# Designing a nanobody against a bacterial aldoketomutase

The starting design is a 115-residue nanobody that meets its target, a bacterial aldoketomutase, with all three CDRs and part of its framework.

Target sequence: MKYLHTMVRITNIEDSLRFYRDGLGLEEVRRSENEKGRYTLIFLRAPGDEGGEVELTYNWDPETYGGGRNFGHLAYRVKDIYALCAHLQGMGVTINRPPRDGHMAFVRSPDGISIELIQDGRLDPQEPWASMPNTGSW

Starting nanobody: QVQLQESGGGLVQAGGSLRLSCAVSGIDVSWMEIYWYRQAPGKQRELVAIIRIDGETSYADSAKGRFTISRDNTKNTVYLQMDNLKPEDTAVYYCNAEKGIHDYWGQGTQVTVSS

Folding the sequences together gives this model.
């Protein structure tokens, strides 16, 4: 048995690629369209990862998606959580749970998918993150 | 329901010591990462110290060498030992804990350091 991917639905391809590819640094590994099904699939993976993809499903007919309580989050181990959070914040992404301890943070995709970021190794607390309040939900 | 109660604040002369307590109820303190923050009048709330779930600690530069955070799992309590206090340490001190999406704060305890 091998894990392949988790699928999430998106409402805008450009906004999602700005978040997942430009923001998180994921790489697009393949893409397809289905004219009869009226959708586009985009598969992303962390650089150097051999497995574990996220599938972005764009339905061509507009829909509204809700999160519910059941699904939690996607998680990525990151090389430098402070640099990544600064990059995301500079792009206009809200850091819902800042890396106050230098270990863990939460952000959300444009469609409200919760993303957990986990620092590889340990870092000391660093301002402005250490004193930054939590906002919203994650 | 999770609650945090700070105690042990007061008036102390410069160079003195205080020990703050954060009593946790409604959850086992060993399952939480606990922070001490402080806020002086007219200033932003700032980090003082962290004790992580595994017991590792970290300190803000202003606290290093003078303050010690510790945890007593049997009393479900976190402490902040403050030594060699300075007038600049005058603030309201808060303990803070997170569980899931919930962020819990105590009401704070006043520490006043006279010159």
């Amino acid at each position: 048995m091998k894990y392949l991917h988790t699928m999430v639905r998106i409402t805008n391809i450009e906004d999602s690629l700005r978040f997942y590819r430009d923001g998180l640094g994921l790489e697009e590994v393949r893409r397809s369209e289905n004219e009869k099904g009226r959708y586009t699939l985009i598969f992303l993976r962390a650089p150097g990862d051999e497995g574990g993809e996220v599938e972005l499903t764009y339905n061509w007919d507009p829909e509204t998606y809700g999160g519910g309580r059941n699904f939690g989050h996607l998680a990525y181990r990151v090389k430098d959580i402070y640099a990544l959070c600064a990059h995301l914040q500079g792009m206009g992404v809200t850091i819902n749970r800042p890396p106050r301890d230098g270990h863990m943070a939460f952000v959300r995709s444009p469609d409200g998918i919760s993303i957990e970021l986990i620092q590889d190794g340990r870092l000391d607390p660093q301002e402005p993150w250490a004193s930054m309040p939590n906002t919203g939900s994650w | 329901q999770v609650q945090l109660q700070e105690s042990g604040g007061g008036l102390v002369q410069a160079g003195g010591s205080l020990r703050l307590s954060c009593a946790v109820s409604g959850i086992d303190v060993s399952w939480m990462e606990i922070y001490w923050y402080r806020q002086a009048p007219g200033k932003q709330r700032e980090l003082v110290a962290i004790i992580r779930i595994d017991g590792e600690t970290s300190y803000a530069d202003s606290a290093k060498g003078r303050f010690t955070i510790s945890r007593d799992n049997t009393k479900n309590t976190v402490y902040l030992q403050m030594d060699n206090l300075k007038p600049e340490d005058t603030a309201v001190y808060y303990c803070n804990a997170e569980k899931g999406i919930h962020d819990y704060w105590g009401q704070g305890t006043q520490v006043t350091v006279s010159s």

Numbering is sequential along each chain, with no antibody scheme. All structures and effects described here are computational predictions, and none has been confirmed by experiment.

The nanobody's N96, E98 and D103 gather around target R100, while Y35 lies against target R100 and D101. Binder E33 and E98 pair with target R97, and D54 and E56 with target R122. Binder L47, I50 and S58 cover target P125, and I101 rests on target W138.

Each variant is compared with its parent, the best design up to that point.

## D103Y

D103Y is expected to be a much weaker binder. In the parent, D103 in CDR3 forms a salt bridge with target R100 and a hydrogen bond to target N134. The variant has no reliable docked model, but losing the charge and adding a bulky ring probably disrupts this polar cluster.

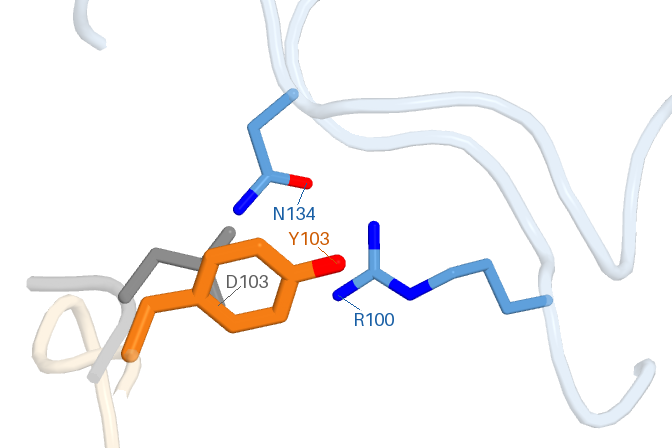
D103Y near target R100 and N134, with the old side chain in gray, the new one in orange and target residues in blue. Throughout, dashed lines are the polar contacts of just the one model drawn; the text counts only contacts that most of the models share.

## I101L

Replacing I101 with leucine is computed to be neutral. Both side chains pack against target W138, so this CDR3 contact seems indifferent to where the chain branches.

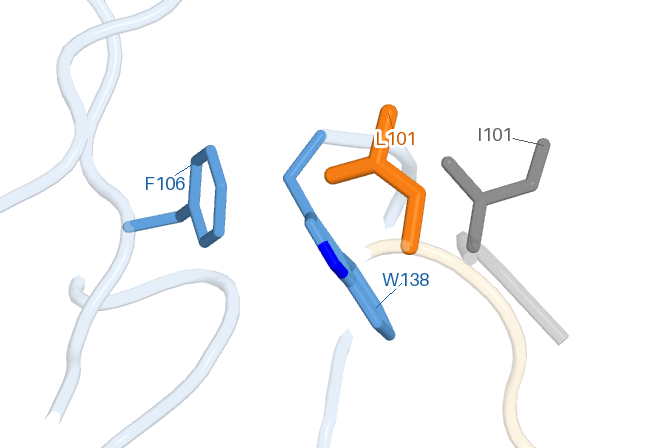
I101L beside target F106 and W138.

## Y35N

Y35N is computed to be strongly unfavorable. The CDR1 tyrosine hydrogen bonds to target R97 and packs against R100 and D101, whereas the variant cannot be placed with confidence. Asparagine is still polar, but presumably too short to fill the ring's space.

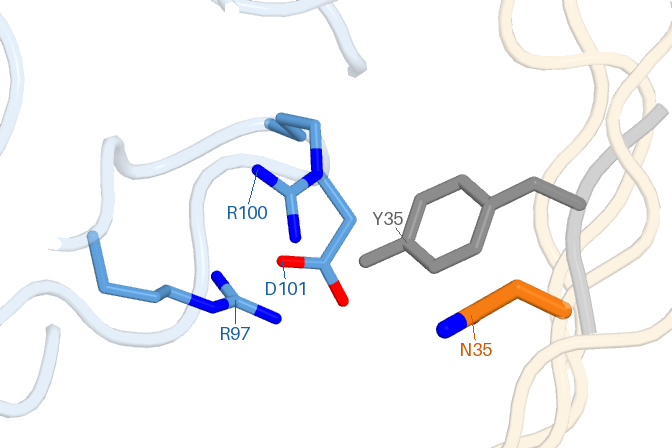
Y35N with target R97, R100 and D101.

## N96L

The N96L variant is expected to be a weaker binder. The CDR3 asparagine hydrogen bonds to target R100, which leucine only grazes, and binder E98 also loses its hydrogen bond to target N134. New framework contacts, from R45 to target S131 and K64 to target D124, do not compensate. The arginine appears to prefer a polar partner here.

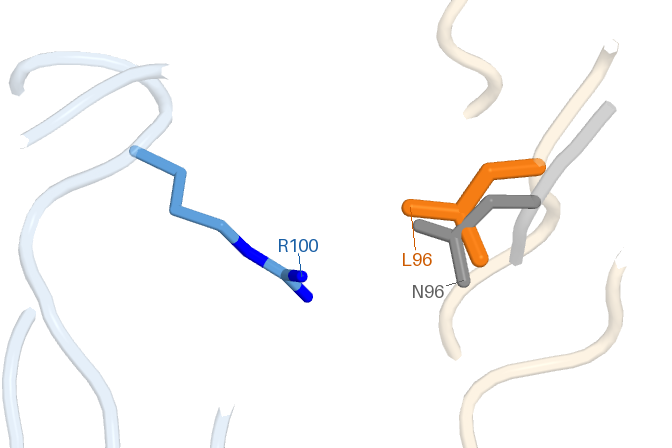
N96L next to target R100.

## S58A

S58A is computed to be favorable and becomes the parent. Serine and alanine both pack on target P125, and a methyl group may suit the nonpolar proline ring better than a hydroxyl does.

Contacts also shift beyond this CDR2 site. Binder R52 gains a hydrogen bond to the backbone of target L123, and I101 reaches target R97 and F106. Meanwhile, binder Y35 and E98 lose bonds to target R97, and E33 stops packing on target D101. The benefit may therefore not be purely local.

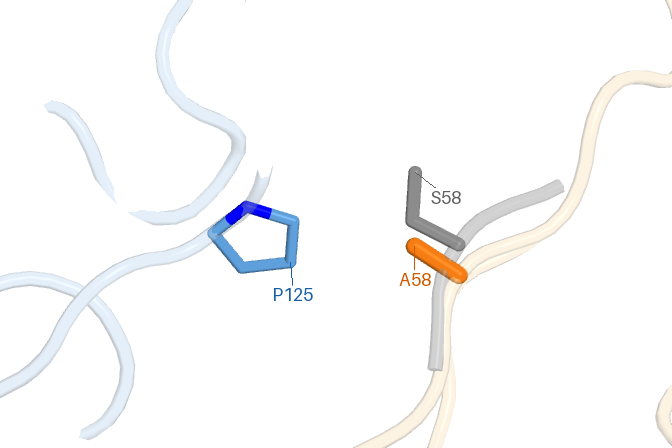
S58A against target P125.

## R52Y

On the S58A parent, R52Y is expected to give a stronger binder, and it is carried forward. The CDR2 arginine hydrogen bonds to the backbone of target D101 and L123, but sits close to the like charge of target R122. Tyrosine keeps the bond to D101 and packs against both D101 and R122.

Relief of charge repulsion is a likely explanation, with an aromatic face also making a good neighbor for arginine. The gain comes even though binder E56 loses its salt bridge to target R122.

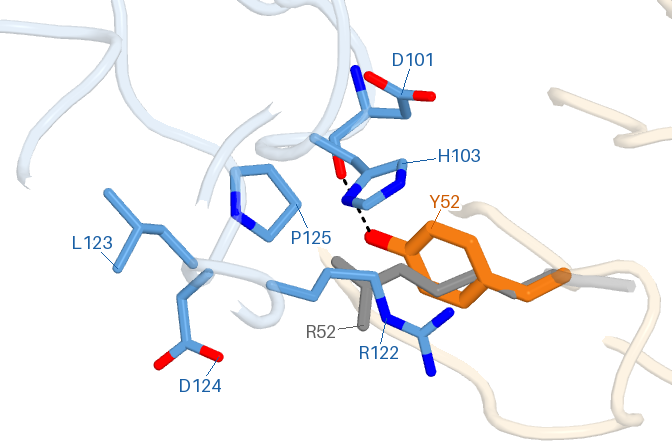
R52Y among target D101, H103, R122, L123, D124 and P125.

## Y35T

A much weaker binder is expected from Y35T. In this parent's model, Y35 hydrogen bonds to target R97 and packs on R100, while threonine leaves the binding mode uncertain. As with asparagine, a small polar group seems unable to stand in for the ring.

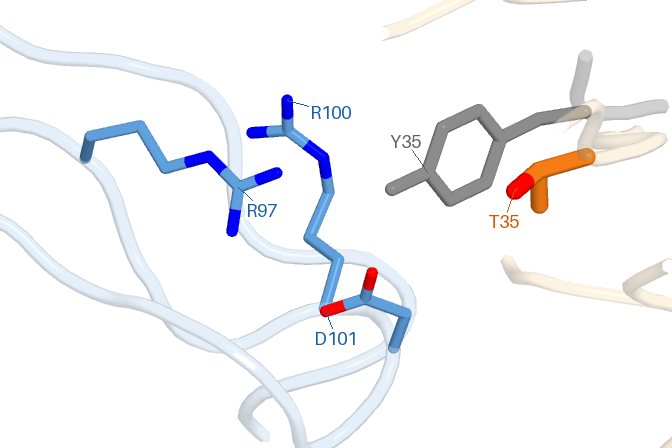
Y35T near target R97, R100 and D101.

## I101L with R52Y/S58A

In the R52Y/S58A background, I101L is computed to make essentially no difference. Leucine again takes over isoleucine's packing on target W138.

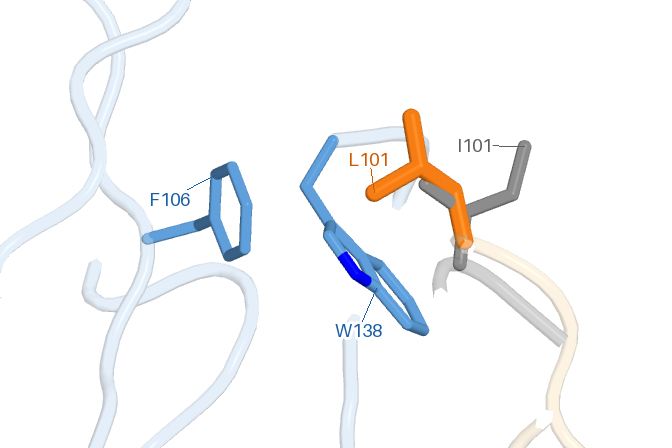
I101L with target F106 and W138.

## I101V

I101V is expected to bind about as well as the parent, which stays in place. The smaller valine still reaches target W138, suggesting that the extra carbon adds little. Binder E56 regains its salt bridge to target R122 without any clear benefit.

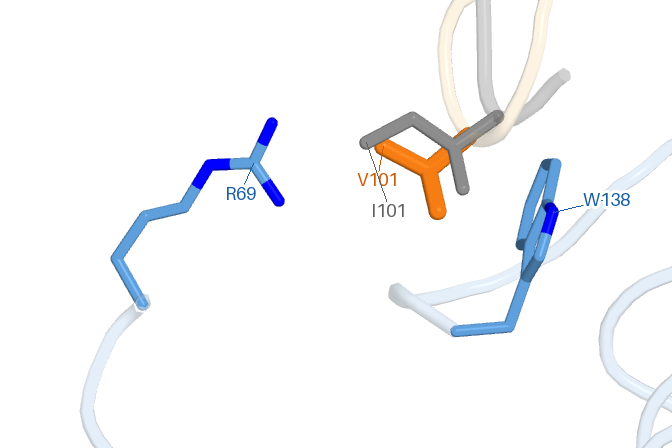
I101V with target R69 and W138.

## Y35T/E98I

Together, Y35T/E98I are computed to be highly unfavorable. In the parent, Y35 contacts target R97 and R100, and E98 in CDR3 forms salt bridges with those arginines and a hydrogen bond to target N134. No dependable complex emerges for the variant. Isoleucine cannot supply those polar bonds, but Y35T is already very damaging alone, so the cost of E98I is unknown.

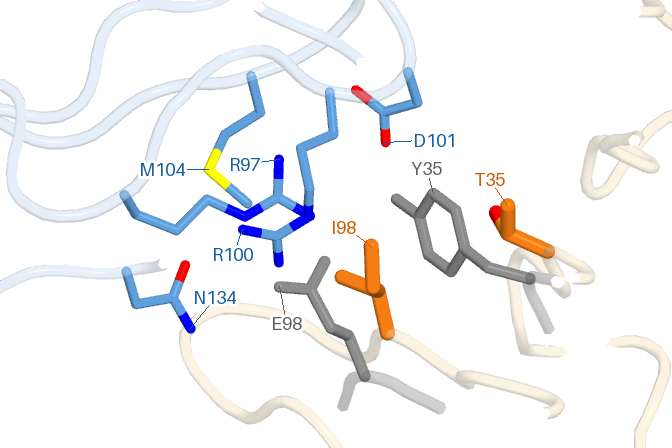
Y35T/E98I with target R97, R100, D101, M104 and N134.

## Y52F

The Y52F replacement is computed to be neutral, and tyrosine is retained. Phenylalanine loses the hydrogen bond to the backbone of target D101 but still packs on D101 and R122. Nearby, binder I50 trades contact with target P125 for D101. The uncharged ring thus appears to matter more than the hydroxyl.

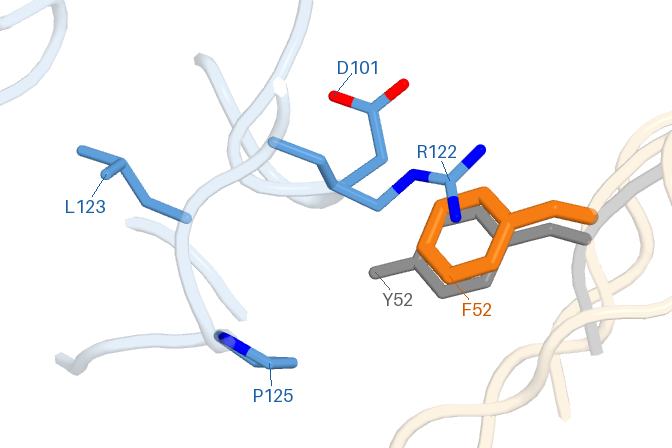
Y52F beside target D101, R122, L123 and P125.

## I101R

I101R is expected to be neither a stronger nor a weaker binder. Arginine preserves the packing on target W138 and adds hydrogen bonds to its backbone and to target H73, but also approaches the positive target R108. These effects may cancel, or the position may simply be permissive. Isoleucine stays.

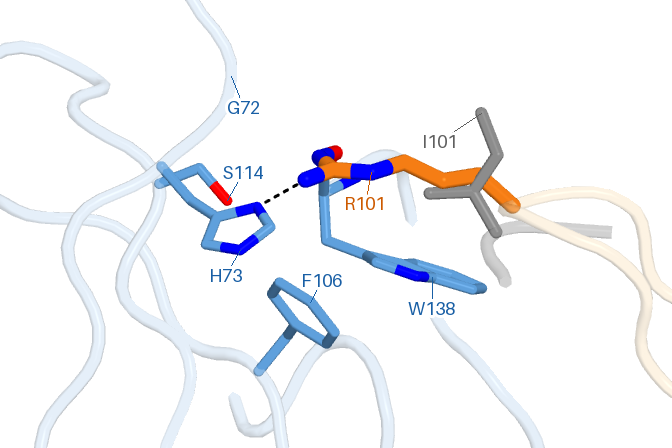
I101R among target G72, H73, F106, S114 and W138.

## E33T/H102D

E33T/H102D is computed to be favorable, making it the new parent. E33 in CDR1 presses against target D101, acid against acid, whereas threonine is neutral and hardly reaches it. Position 102 in CDR3 has no persistent target contact as either histidine or aspartate. Elsewhere, binder E98 gains packing on target M104.

Removing the repulsion is a plausible explanation, but neither replacement is tested alone, so the credit belongs to the pair.

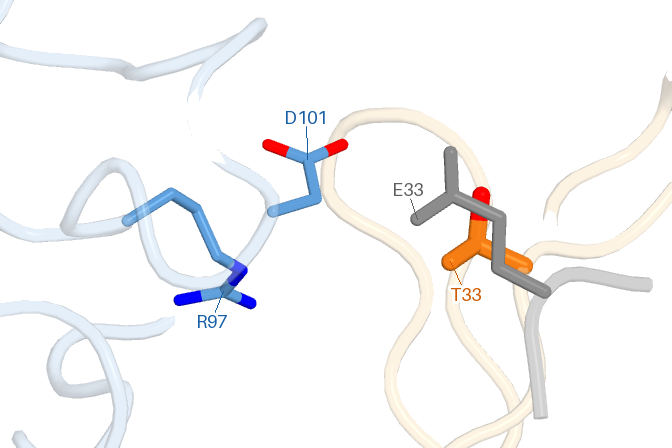
E33T near target R97 and D101.

## Y52L/D54I

The Y52L/D54I variant is expected to be a far weaker binder. The parent's Y52 packs on target D101 and R122 and bonds to the D101 backbone, while D54 forms a salt bridge with R122. The variant has no trustworthy placement. Two aliphatic residues probably serve this arginine poorly, though the loss of the ring cannot be separated from the loss of the acid.

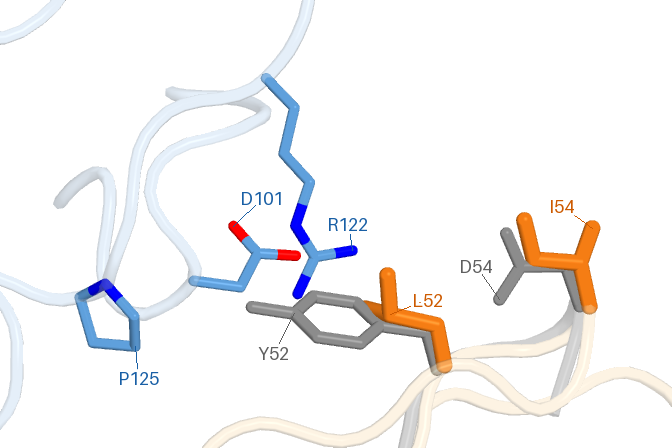
Y52L/D54I with target D101, R122 and P125.

## V29A

For V29A, the computed effect is negligible, and the parent is unchanged. Neither side chain at this CDR1 position makes lasting contact with the target.

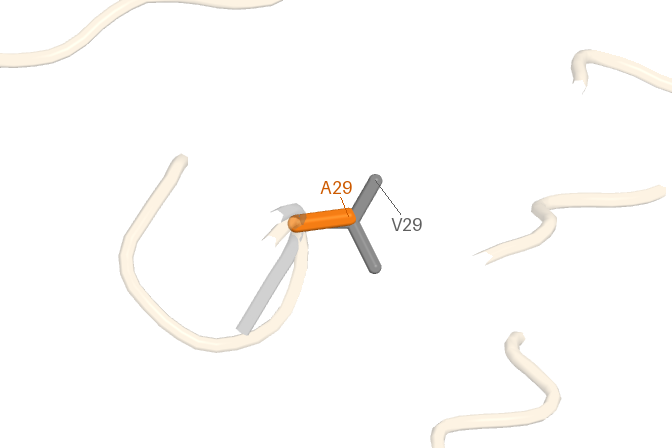
V29A, with no target residue close enough to be drawn.

## T33D/Y35L

T33D/Y35L is computed to be very unfavorable. In the parent, T33 just brushes target D101 and Y35 packs on target R100 and D101, while the variant's position on the target is unresolved. Aspartate may restore the repulsion with D101, and leucine lacks tyrosine's flat face. Either or both could be responsible.

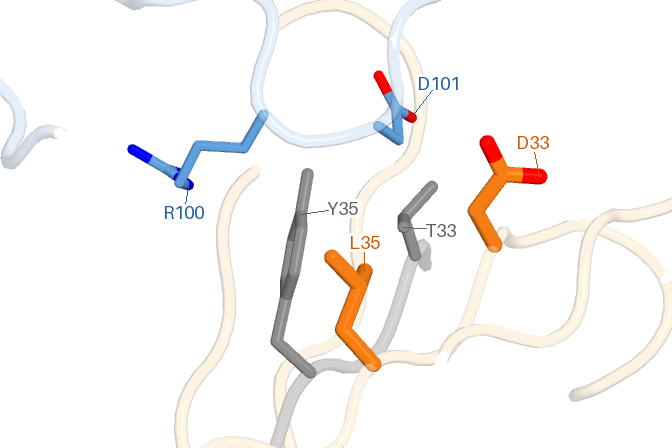
T33D/Y35L beside target R100 and D101.

## Y35F/E98D

Y35F/E98D is expected to be a weaker binder, so the parent stands. Phenylalanine keeps tyrosine's packing on target R100 and D101. The shorter aspartate holds the salt bridge to target R100 and adds one to R97, but loses glutamate's contacts with target M104 and N134. Binder I101 also loses its backbone bond to target R97, and D103 its packing on target N134.

The contacts point toward lost reach at position 98, although the two replacements are not separated. The milder penalty than in the other position 35 variants fits a need for an aromatic ring.

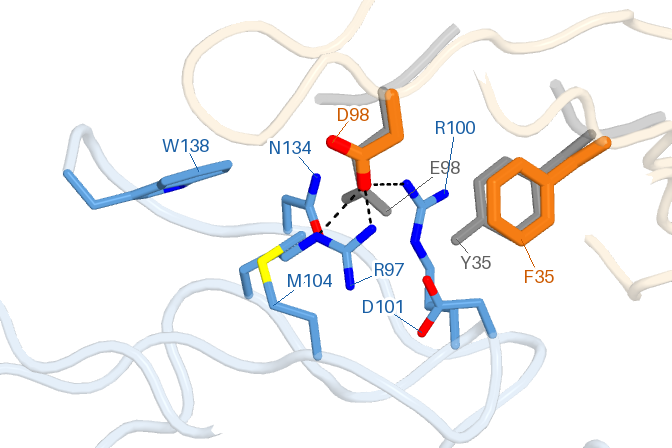
Y35F/E98D with target R97, R100, D101, M104, N134 and W138.

## The resulting design: E33T/R52Y/S58A/H102D

The best design overall carries these four replacements. It has a confidently modelled interface and is expected to be a much stronger binder than the starting nanobody.

Final sequence: QVQLQESGGGLVQAGGSLRLSCAVSGIDVSWMTIYWYRQAPGKQRELVAIIYIDGETAYADSAKGRFTISRDNTKNTVYLQMDNLKPEDTAVYYCNAEKGIDDYWGQGTQVTVSS

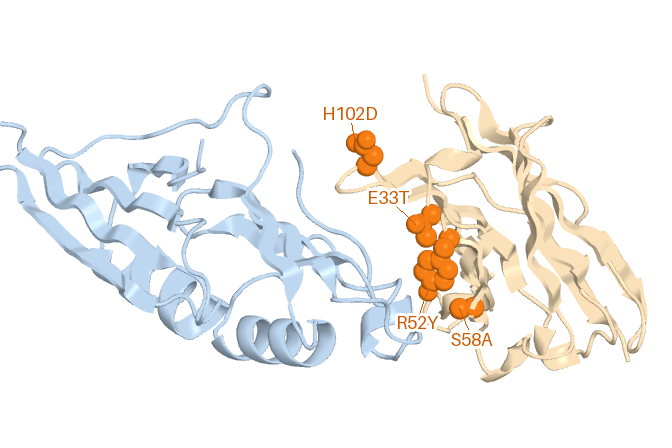
The whole final complex, with the target in pale blue, the binder in pale orange and side chains that differ from the start as orange spheres.

## What this target wants from a binder

The predictions favor a cluster of aromatic and polar side chains around target R100. In the binder, that means tyrosine at 35, a hydrogen-bonding asparagine at 96 and aspartate at 103. Glutamate at 98, which also reaches target M104 and N134, is worth keeping, though it is only ever changed alongside position 35.

Near target R122, they favor an uncharged aromatic ring at binder position 52, either tyrosine or phenylalanine, with D54 retained as a salt-bridge partner. Target P125 is covered by nonpolar side chains, with alanine preferred over serine at 58 beside the untested L47 and I50. Binder position 101 accepts isoleucine, leucine, valine or arginine against target W138, and position 29 tolerates alanine.

Avoid small side chains at 35, hydrophobic or bulky replacements for the polar partners of target R100, and a positive charge facing target R122. An acid at 33, beside target D101, also looks undesirable, although that inference rests on paired replacements.